The binder covered a surface of an mRNA interferase from Curtobacterium sp. Leaf261 where helices, strands and the end of the chain came together, mixing hydrophobic side chains with several arginines. Both the structures and the verdicts on binding were predictions from modeling, and nothing was measured.

Target sequence: MVIRRGDVHWARLTQTDGLVKRRPVLVVQADRFNRSRIGSVLVVPLTSNTAAGEYPGNVFVPSSVSGLARDSVVTTPEVRSLQRHEVDERIAELPLSLVRDVDRGLRLVLGL

Starting design, a 66-residue minibinder: MSAVEEFAEAIQSGKGSKSELRRRLRSLVRSGELSVNNPDDLTVFIQFAQKYRLPNLSRFLSDDDQ

Co-folded model of the target and the binder:
Amino acid sequence: MVIRRGDVHWARLTQTDGLVKRRPVLVVQADRFNRSRIGSVLVVPLTSNTAAGEYPGNVFVPSSVSGLARDSVVTTPEVRSLQRHEVDERIAELPLSLVRDVDRGLRLVLGL
Amino acid sequence: MSAVEEFAEAIQSGKGSKSELRRRLRSLVRSGELSVNNPDDLTVFIQFAQKYRLPNLSRFLSDDDQ
């Protein structure tokens, strides 16, 4: 399976209660690392709670763009590391304009 | 494998002390092998900031330049 920055995948995420849920995530890891032997992938979960789009640095994604059933929001503060085997099938490739918005939100989160 | 890729792997695997990884990060930035202005390098800055819970990476990077 090819993992590329800017793609939306299903993934298995461990929640705070220890339960694993299948959720959509955006790959934010640069492709030079995706092509490397590094065993993990940086991702940001998407939520169907579109009110989250009001939070600075979060990015609204229409369902027509994500390939998901509902409009969603990329929640940049929730960036996390997954093992490659926890990343499942690709759903869509986001437009570069939205990927740039996510990069800007991640910079805000980091204080850059 | 590049120095940047080796550094990213060390962060993920937990190899090396925090102070060693901090010095390596700053060295890579000083040499230009990593840049805060390069979107492709953002992966490395995220990984480091998350592992060590740094709330402002810009301030952290600038403190050693004095």
């Amino acid at each position: 399976m090819v993992i590329r920055r800017g793609d939306v995948h299903w993934a298995r995420l461990t929640q705070t209660d220890g339960l694993v849920k299948r959720r959509p995530v955006l790959v934010v890891q640069a492709d030079r690392f995706n092509r490397s032997r590094i065993g993990s992938v940086l991702v940001v979960p998407l939520t169907s709670n579109t009110a989250a789009g009001e939070y600075p640095g979060n990015v609204f994604v229409p369902s027509s763009v994500s390939g998901l059933a509902r409009d969603s929001v990329v929640t940049t503060p929730e960036v996390r590391s997954l093992q490659r085997h926890e990343v499942d099938e690709r759903i869509a490739e986001l437009p570069l304009s939205l990927v740039r918005d996510v990069d800007r939100g991640l910079r805000l989160v980091l204080g850059l | 494998m590049s120095a940047v890729e080796e550094f990213a792997e060390a962060i993920q695997s937990g190899k090396g002390s925090k102070s060693e990884l901090r010095r390596r990060l700053r060295s890579l930035v000083r040499s230009g092998e990593l840049s805060v202005n390069n979107p492709d390098d953002l992966t490395v800055f995220i990984q480091f900031a998350q592992k060590y819970r740094l709330p402002n990476l810009s301030r952290f990077l600038s403190d050693d330049d004095q």

The binder's first helix lay against target Arg32, Phe33 and Ile38. Its third helix crossed a hydrophobic patch of target Leu42, Val79, Leu106 and Leu110, and its fourth met the target's C-terminus. Each variant was built on the best design so far, the incumbent, and compared with it. All mutations were in the binder.

Glu9Lys + Asp40Glu + Leu42Tyr was strongly disfavored by the calculation. Binder Leu42, in the third helix, had rested against target Asp103 and Leu106, while the two acidic residues only grazed the target. The variant could not be placed reliably. A tyrosine ring may have been too bulky, though the other mutations could have contributed.

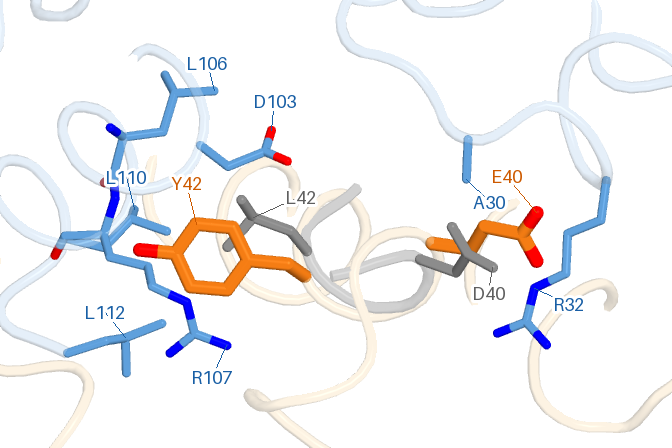
Leu42Tyr and Asp40Glu, laid onto the earlier design's pose near target Ala30, Asp103 and Leu106, with old side chains gray, new ones orange and target residues blue. These views use one predicted model apiece and draw its polar contacts as dashes; the text counts only contacts that most of the models share.

Asp41Glu + Leu42Met also underperformed badly in silico, leaving no dependable model of the complex. Binder Asp41 had formed a salt bridge with target Arg32. These neighboring mutations preserved charge and hydrophobicity respectively, which suggested that length or shape mattered at one or both positions.

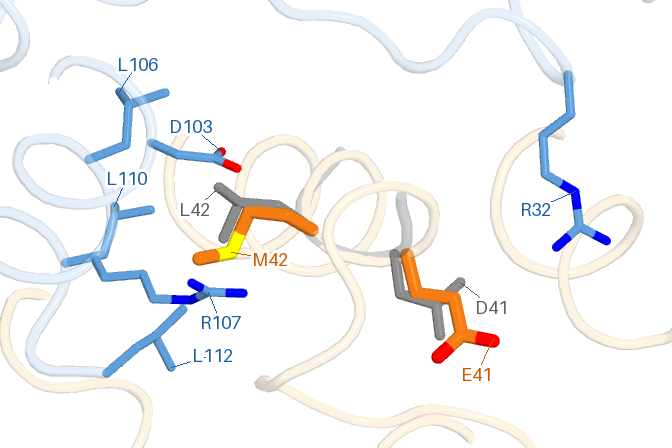
Leu42Met and Asp41Glu with target Arg32, Asp103 and Leu106.

Glu5Ile + Asp41Trp was much less likely to bind, by the model. Glu5, in the binder's first helix, had leaned on target Phe33, and Asp41 had paired with target Arg32. No clear binding arrangement emerged. Removing negative charge near that arginine, or adding a large indole, plausibly did the damage.

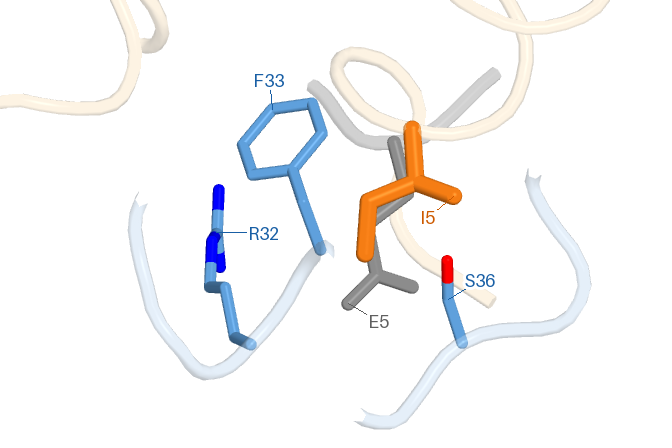
Glu5Ile beside target Arg32, Phe33 and Ser36.

Leu34Phe + Gln47Met was expected to be a far weaker binder. Binder Leu34, in a loop, had just reached target Arg32, and Gln47, in the third helix, had lain against target Leu42. Methionine might seem a good partner for leucine, but the variant's position was unresolved and the old contacts did not explain the loss.

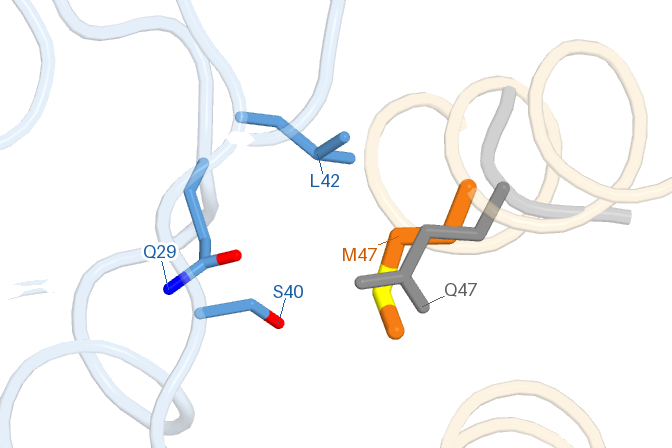
Gln47Met with target Gln29, Ser40 and Leu42.

The calculation disfavored Asn38Asp + Val44Ala. Binder Asn38 had brushed target Arg107 from a loop, and Val44 had pressed on target Phe33 from the third helix. The model offered no trustworthy placement. Alanine may have left the aromatic ring poorly covered, a cost that an acid near the arginine did not appear to repay.

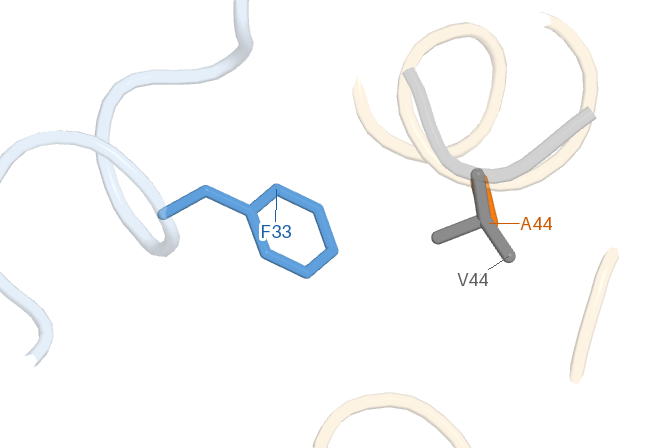
Val44Ala next to target Phe33.

Ile46Leu + Gln50Leu outperformed the starting design in silico and became the incumbent. In the third helix, binder Leu46 kept isoleucine's contacts with target Leu42, Val79, Leu106 and Leu110. Leu50 gave up glutamine's packing and backbone hydrogen bond at target Val79 and settled against target Arg80, whose long aliphatic stem can support a nonpolar neighbor. Binder Leu57 also gained side-chain packing with target Leu110. Leucine's different branching and greater helix propensity may have helped at position 46, but neither mutation was tested alone.

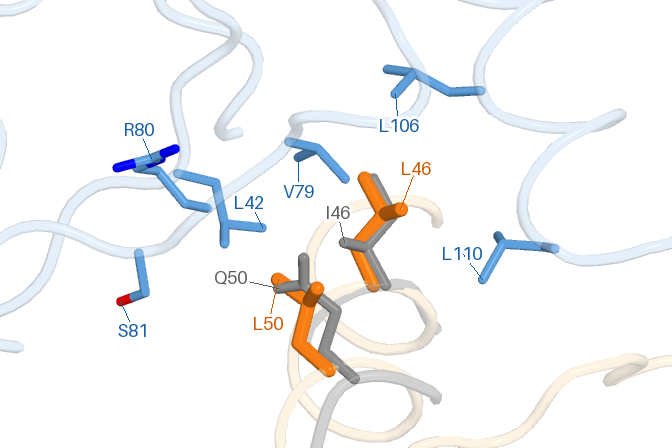
Ile46Leu and Gln50Leu among target Leu42, Val79, Arg80, Leu106 and Leu110.

Leu50Lys + Ser58His was less likely to bind than the new incumbent, by the model. Binder Lys50 stayed against target Arg80 and hydrogen-bonded to the target Val79 backbone, but brought like charges together. In the fourth helix, His58 only skimmed the C-terminus, where serine had contacted target Leu112. Binder Leu46 lost target Leu42, and binder Leu57 lost target Leu112, so looser packing may have outweighed the added bond.

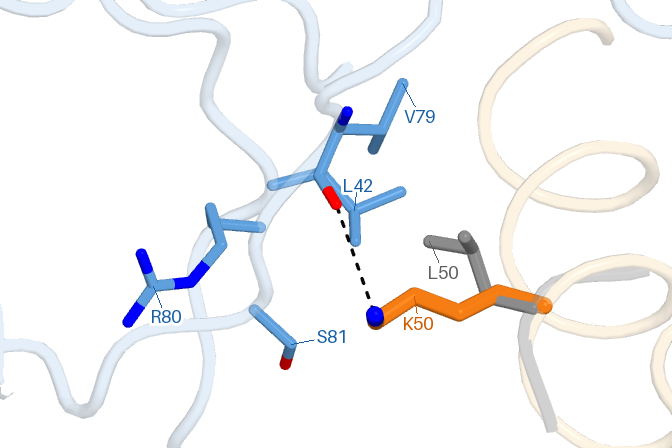
Leu50Lys with target Val79, Arg80 and Ser81.

Gln12Glu + Leu50Ser underperformed in silico. Glu12, in the binder's first helix, retained its contact with target Ile38 and added a hydrogen bond to target Ser40. Ser50, however, left target Arg80 and scarcely reached Val79, while binder Thr43 and Leu46 both lost target Leu42. Serine was probably too small to cover this edge of the patch.

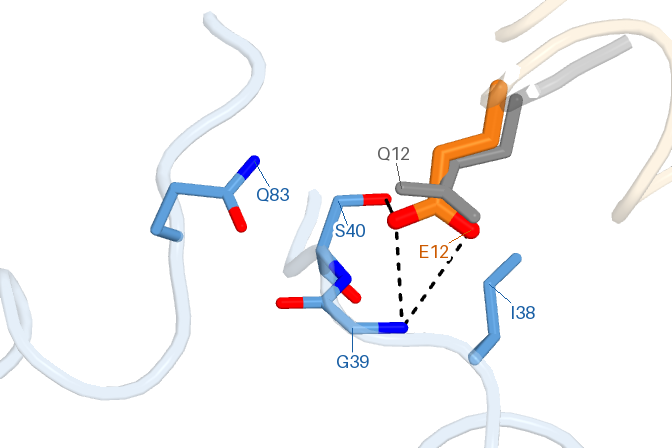
Gln12Glu near target Ile38, Gly39, Ser40 and Gln83.

Leu50Gln + Tyr52Met was expected to bind about as well as the incumbent and was not kept. Binder Gln50 traded contact with target Arg80 for its original hydrogen bond to the Val79 backbone. Binder position 52 had no persistent target contact with either side chain. Elsewhere gains offset losses, with binder Phe45 replacing Leu57 and Ser58 against target Leu112. The tie hinted that Leu46 mattered more than Leu50 in the earlier gain, although Met52 clouded the comparison.

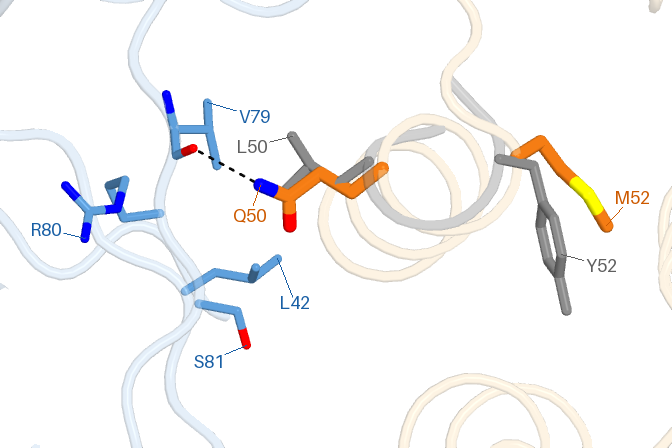
Leu50Gln and Tyr52Met with target Val79, Arg80 and Ser81.

Asp40Glu + Leu50Ala + Asn56Asp was disfavored by the calculation. In the incumbent these binder positions had touched target Ala30, Arg80 and Gly111 respectively, but the variant's contacts could not be established. Alanine, like serine, may have been too short at position 50, and an acid at loop position 56 could have been repelled by the target's terminal carboxylate.

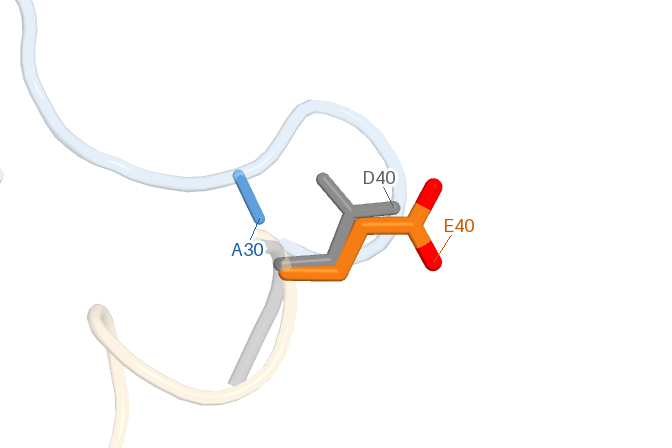
Asp40Glu beside target Ala30.

Asp40Glu + Leu42Lys was far less likely to bind, by the model, and yielded no convincing complex. Binder Asp40 had sat against target Ala30, and binder Leu42 between target Asp103 and Arg107. Lysine might have paired with the aspartate, but would also have approached the arginine. Tyrosine, methionine and lysine had each appeared here in a much poorer variant, suggesting a need for leucine's compact shape, although every one came with other mutations.

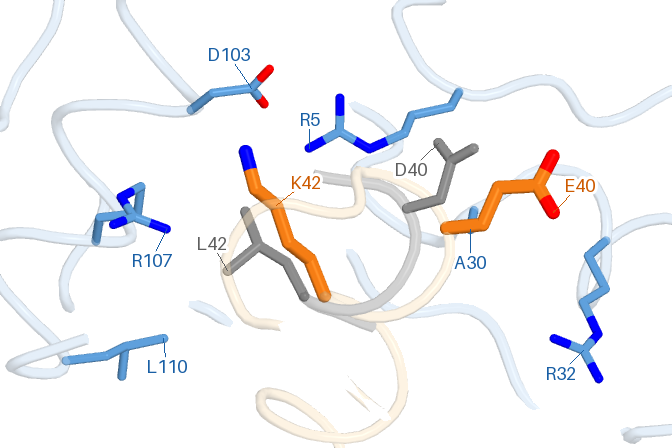
Leu42Lys and Asp40Glu with target Ala30, Asp103 and Arg107.

Glu5Asp + Leu54Val was favored by the calculation and became the incumbent. Binder Glu5 had by then formed a salt bridge with target Arg32, which the shorter aspartate hardly reached. Loop position 54 had no lasting target contact before or after. Binder Leu42 regained target Leu106, but binder Thr43 and Gln47 lost target Leu42, and Ser58 no longer rested on target Leu112. These contacts did not account for the improvement.

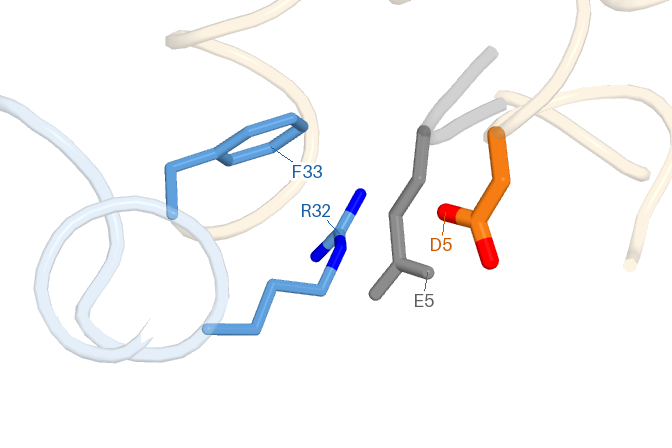
Glu5Asp near target Arg32 and Phe33.

Leu50Gln + Ser58Leu underperformed by a wide margin in silico. Binder Leu50 had spanned target Val79 and Arg80, whereas glutamine touched only Val79. Leu58 met target Leu112 but lacked the hydroxyl with which serine had bonded to the target Gly111 backbone. Binder Leu46 also slipped off target Leu42 and Val79. Since Gln50 had been tolerated earlier, suspicion fell on Leu58, though the background had changed.

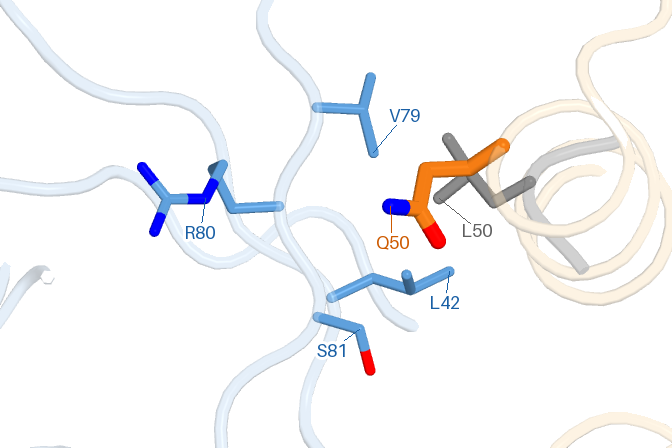
Leu50Gln with target Leu42, Val79 and Arg80.

Val36Met + Leu57Trp was expected to be a much weaker binder, and its placement was uncertain. Binder Val36, in a loop, and Leu57, in the fourth helix, had both packed against target Leu112 while making backbone hydrogen bonds to target Arg107 and Leu110 respectively. Larger side chains may have pushed the chains too far apart for those bonds.

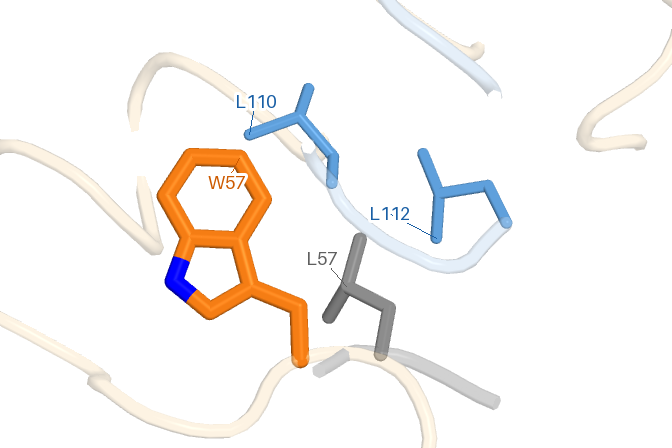
Leu57Trp against target Leu110 and Leu112.

The calculation heavily disfavored Pro39Ile + Leu50Tyr + Leu57Met. In the binder's third helix, Ile39 settled on target Asp103, which proline had only grazed, and Tyr50 kept target Val79 but exchanged Arg80 for Ser81. Met57 preserved the backbone bond to target Leu110 without packing against it. Binder Leu42 shifted from target Asp103 to Arg107, and Leu46 lost target Leu42 and Val79. The added bulk may have displaced the helix.

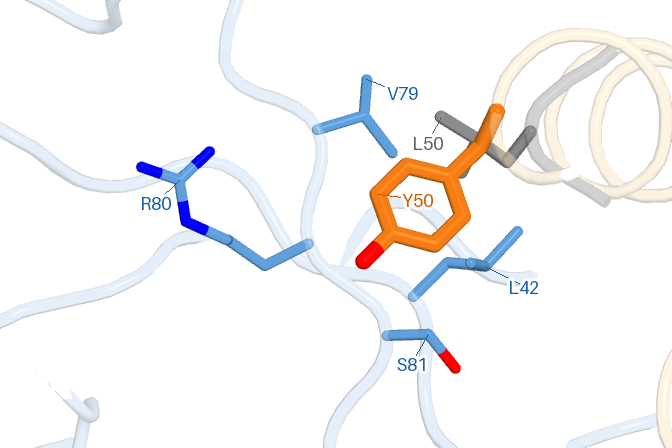
Leu50Tyr among target Val79, Arg80 and Ser81.

Leu46Trp + Ser58His was much less likely to bind, by the model, with no reliable arrangement on the target. Binder Leu46 had occupied the middle of the hydrophobic patch, and Ser58 had bonded to the target Gly111 backbone. His58 had already appeared in a variant with a milder loss, so an oversized tryptophan was a plausible additional cause.

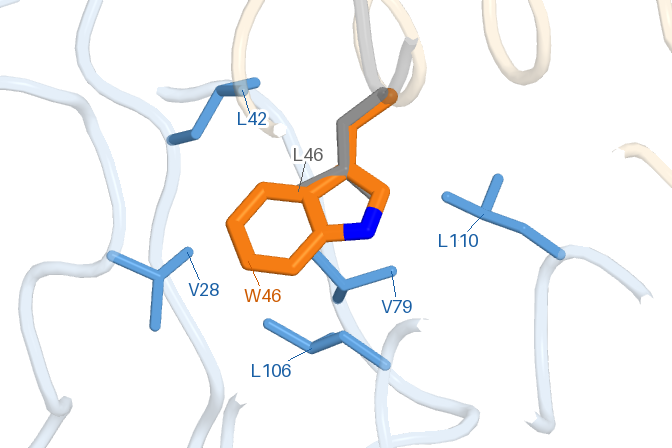
Leu46Trp, laid onto the earlier design's pose, with target Val28, Leu42, Val79, Leu106 and Leu110.

Val29Ile + Asn37Asp + Pro55Ala was expected to be a stronger binder and became the incumbent. Position 29, in the binder's second helix, made no sustained target contact with either residue. In the loops, Asp37 lost asparagine's faint contact with target Arg107, and Ala55 skimmed target Val109 and Leu110 as proline had. The contacts left the gain unexplained, though effects on the binder's fold or on long-range electrostatics were possible.

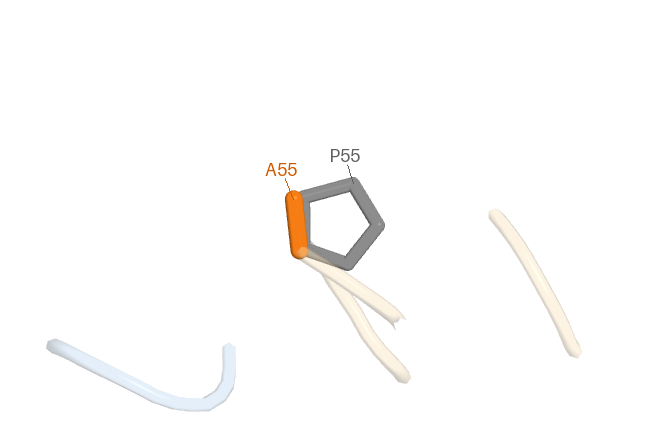
Pro55Ala, with no target residue near enough to be drawn.

That variant was the best overall, carrying Glu5Asp + Val29Ile + Asn37Asp + Ile46Leu + Gln50Leu + Leu54Val + Pro55Ala. It far outperformed the starting design in silico, and its interface was confidently modeled, with binder Asp5 now forming a salt bridge to target Arg32.

Final design: MSAVDEFAEAIQSGKGSKSELRRRLRSLIRSGELSVDNPDDLTVFLQFALKYRVANLSRFLSDDDQ

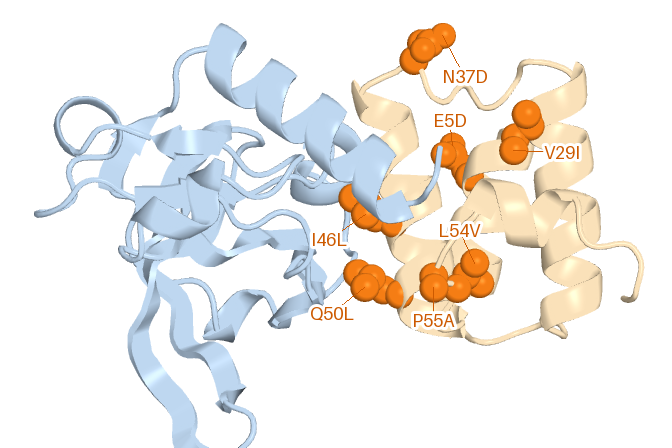
The final complex, with the target pale blue, the binder pale orange and side chains that differ from the start as orange spheres.

Taken together, the predictions favored medium-sized aliphatic residues at the center of the interface, although mutations always came in groups and each preference remained an inference. Binder Leu46 covered target Leu42, Val79, Leu106 and Leu110, flanked by binder Leu42 at target Asp103 and Leu50 at target Arg80. Glutamine was tolerated at position 50 in one background, whereas very small, positive or aromatic residues appeared only in disfavored variants.

Around target Phe33, the favored designs kept the compact binder residues Ala8, Thr43 and Val44, with Thr43 also bonding to the target Ala30 backbone. They held Gln12 against target Ile38, and acids at positions 5 and 41 on the side facing target Arg32. At the target's C-terminus, they combined hydrophobic cover of Leu112 by binder Val36, Phe45 and Leu57 with hydrogen bonds from Val36 to target Arg107, from Leu57 to the Leu110 backbone and from the small, polar Ser58 to the Gly111 backbone.

The predictions argued against lengthening binder Asp40 or Asp41, replacing its Leu42, shrinking Val44, or adding bulk at positions 36, 46, 57 and 58. They favored modest substitutions, some away from the interface, that left the central packing and backbone hydrogen bonds intact.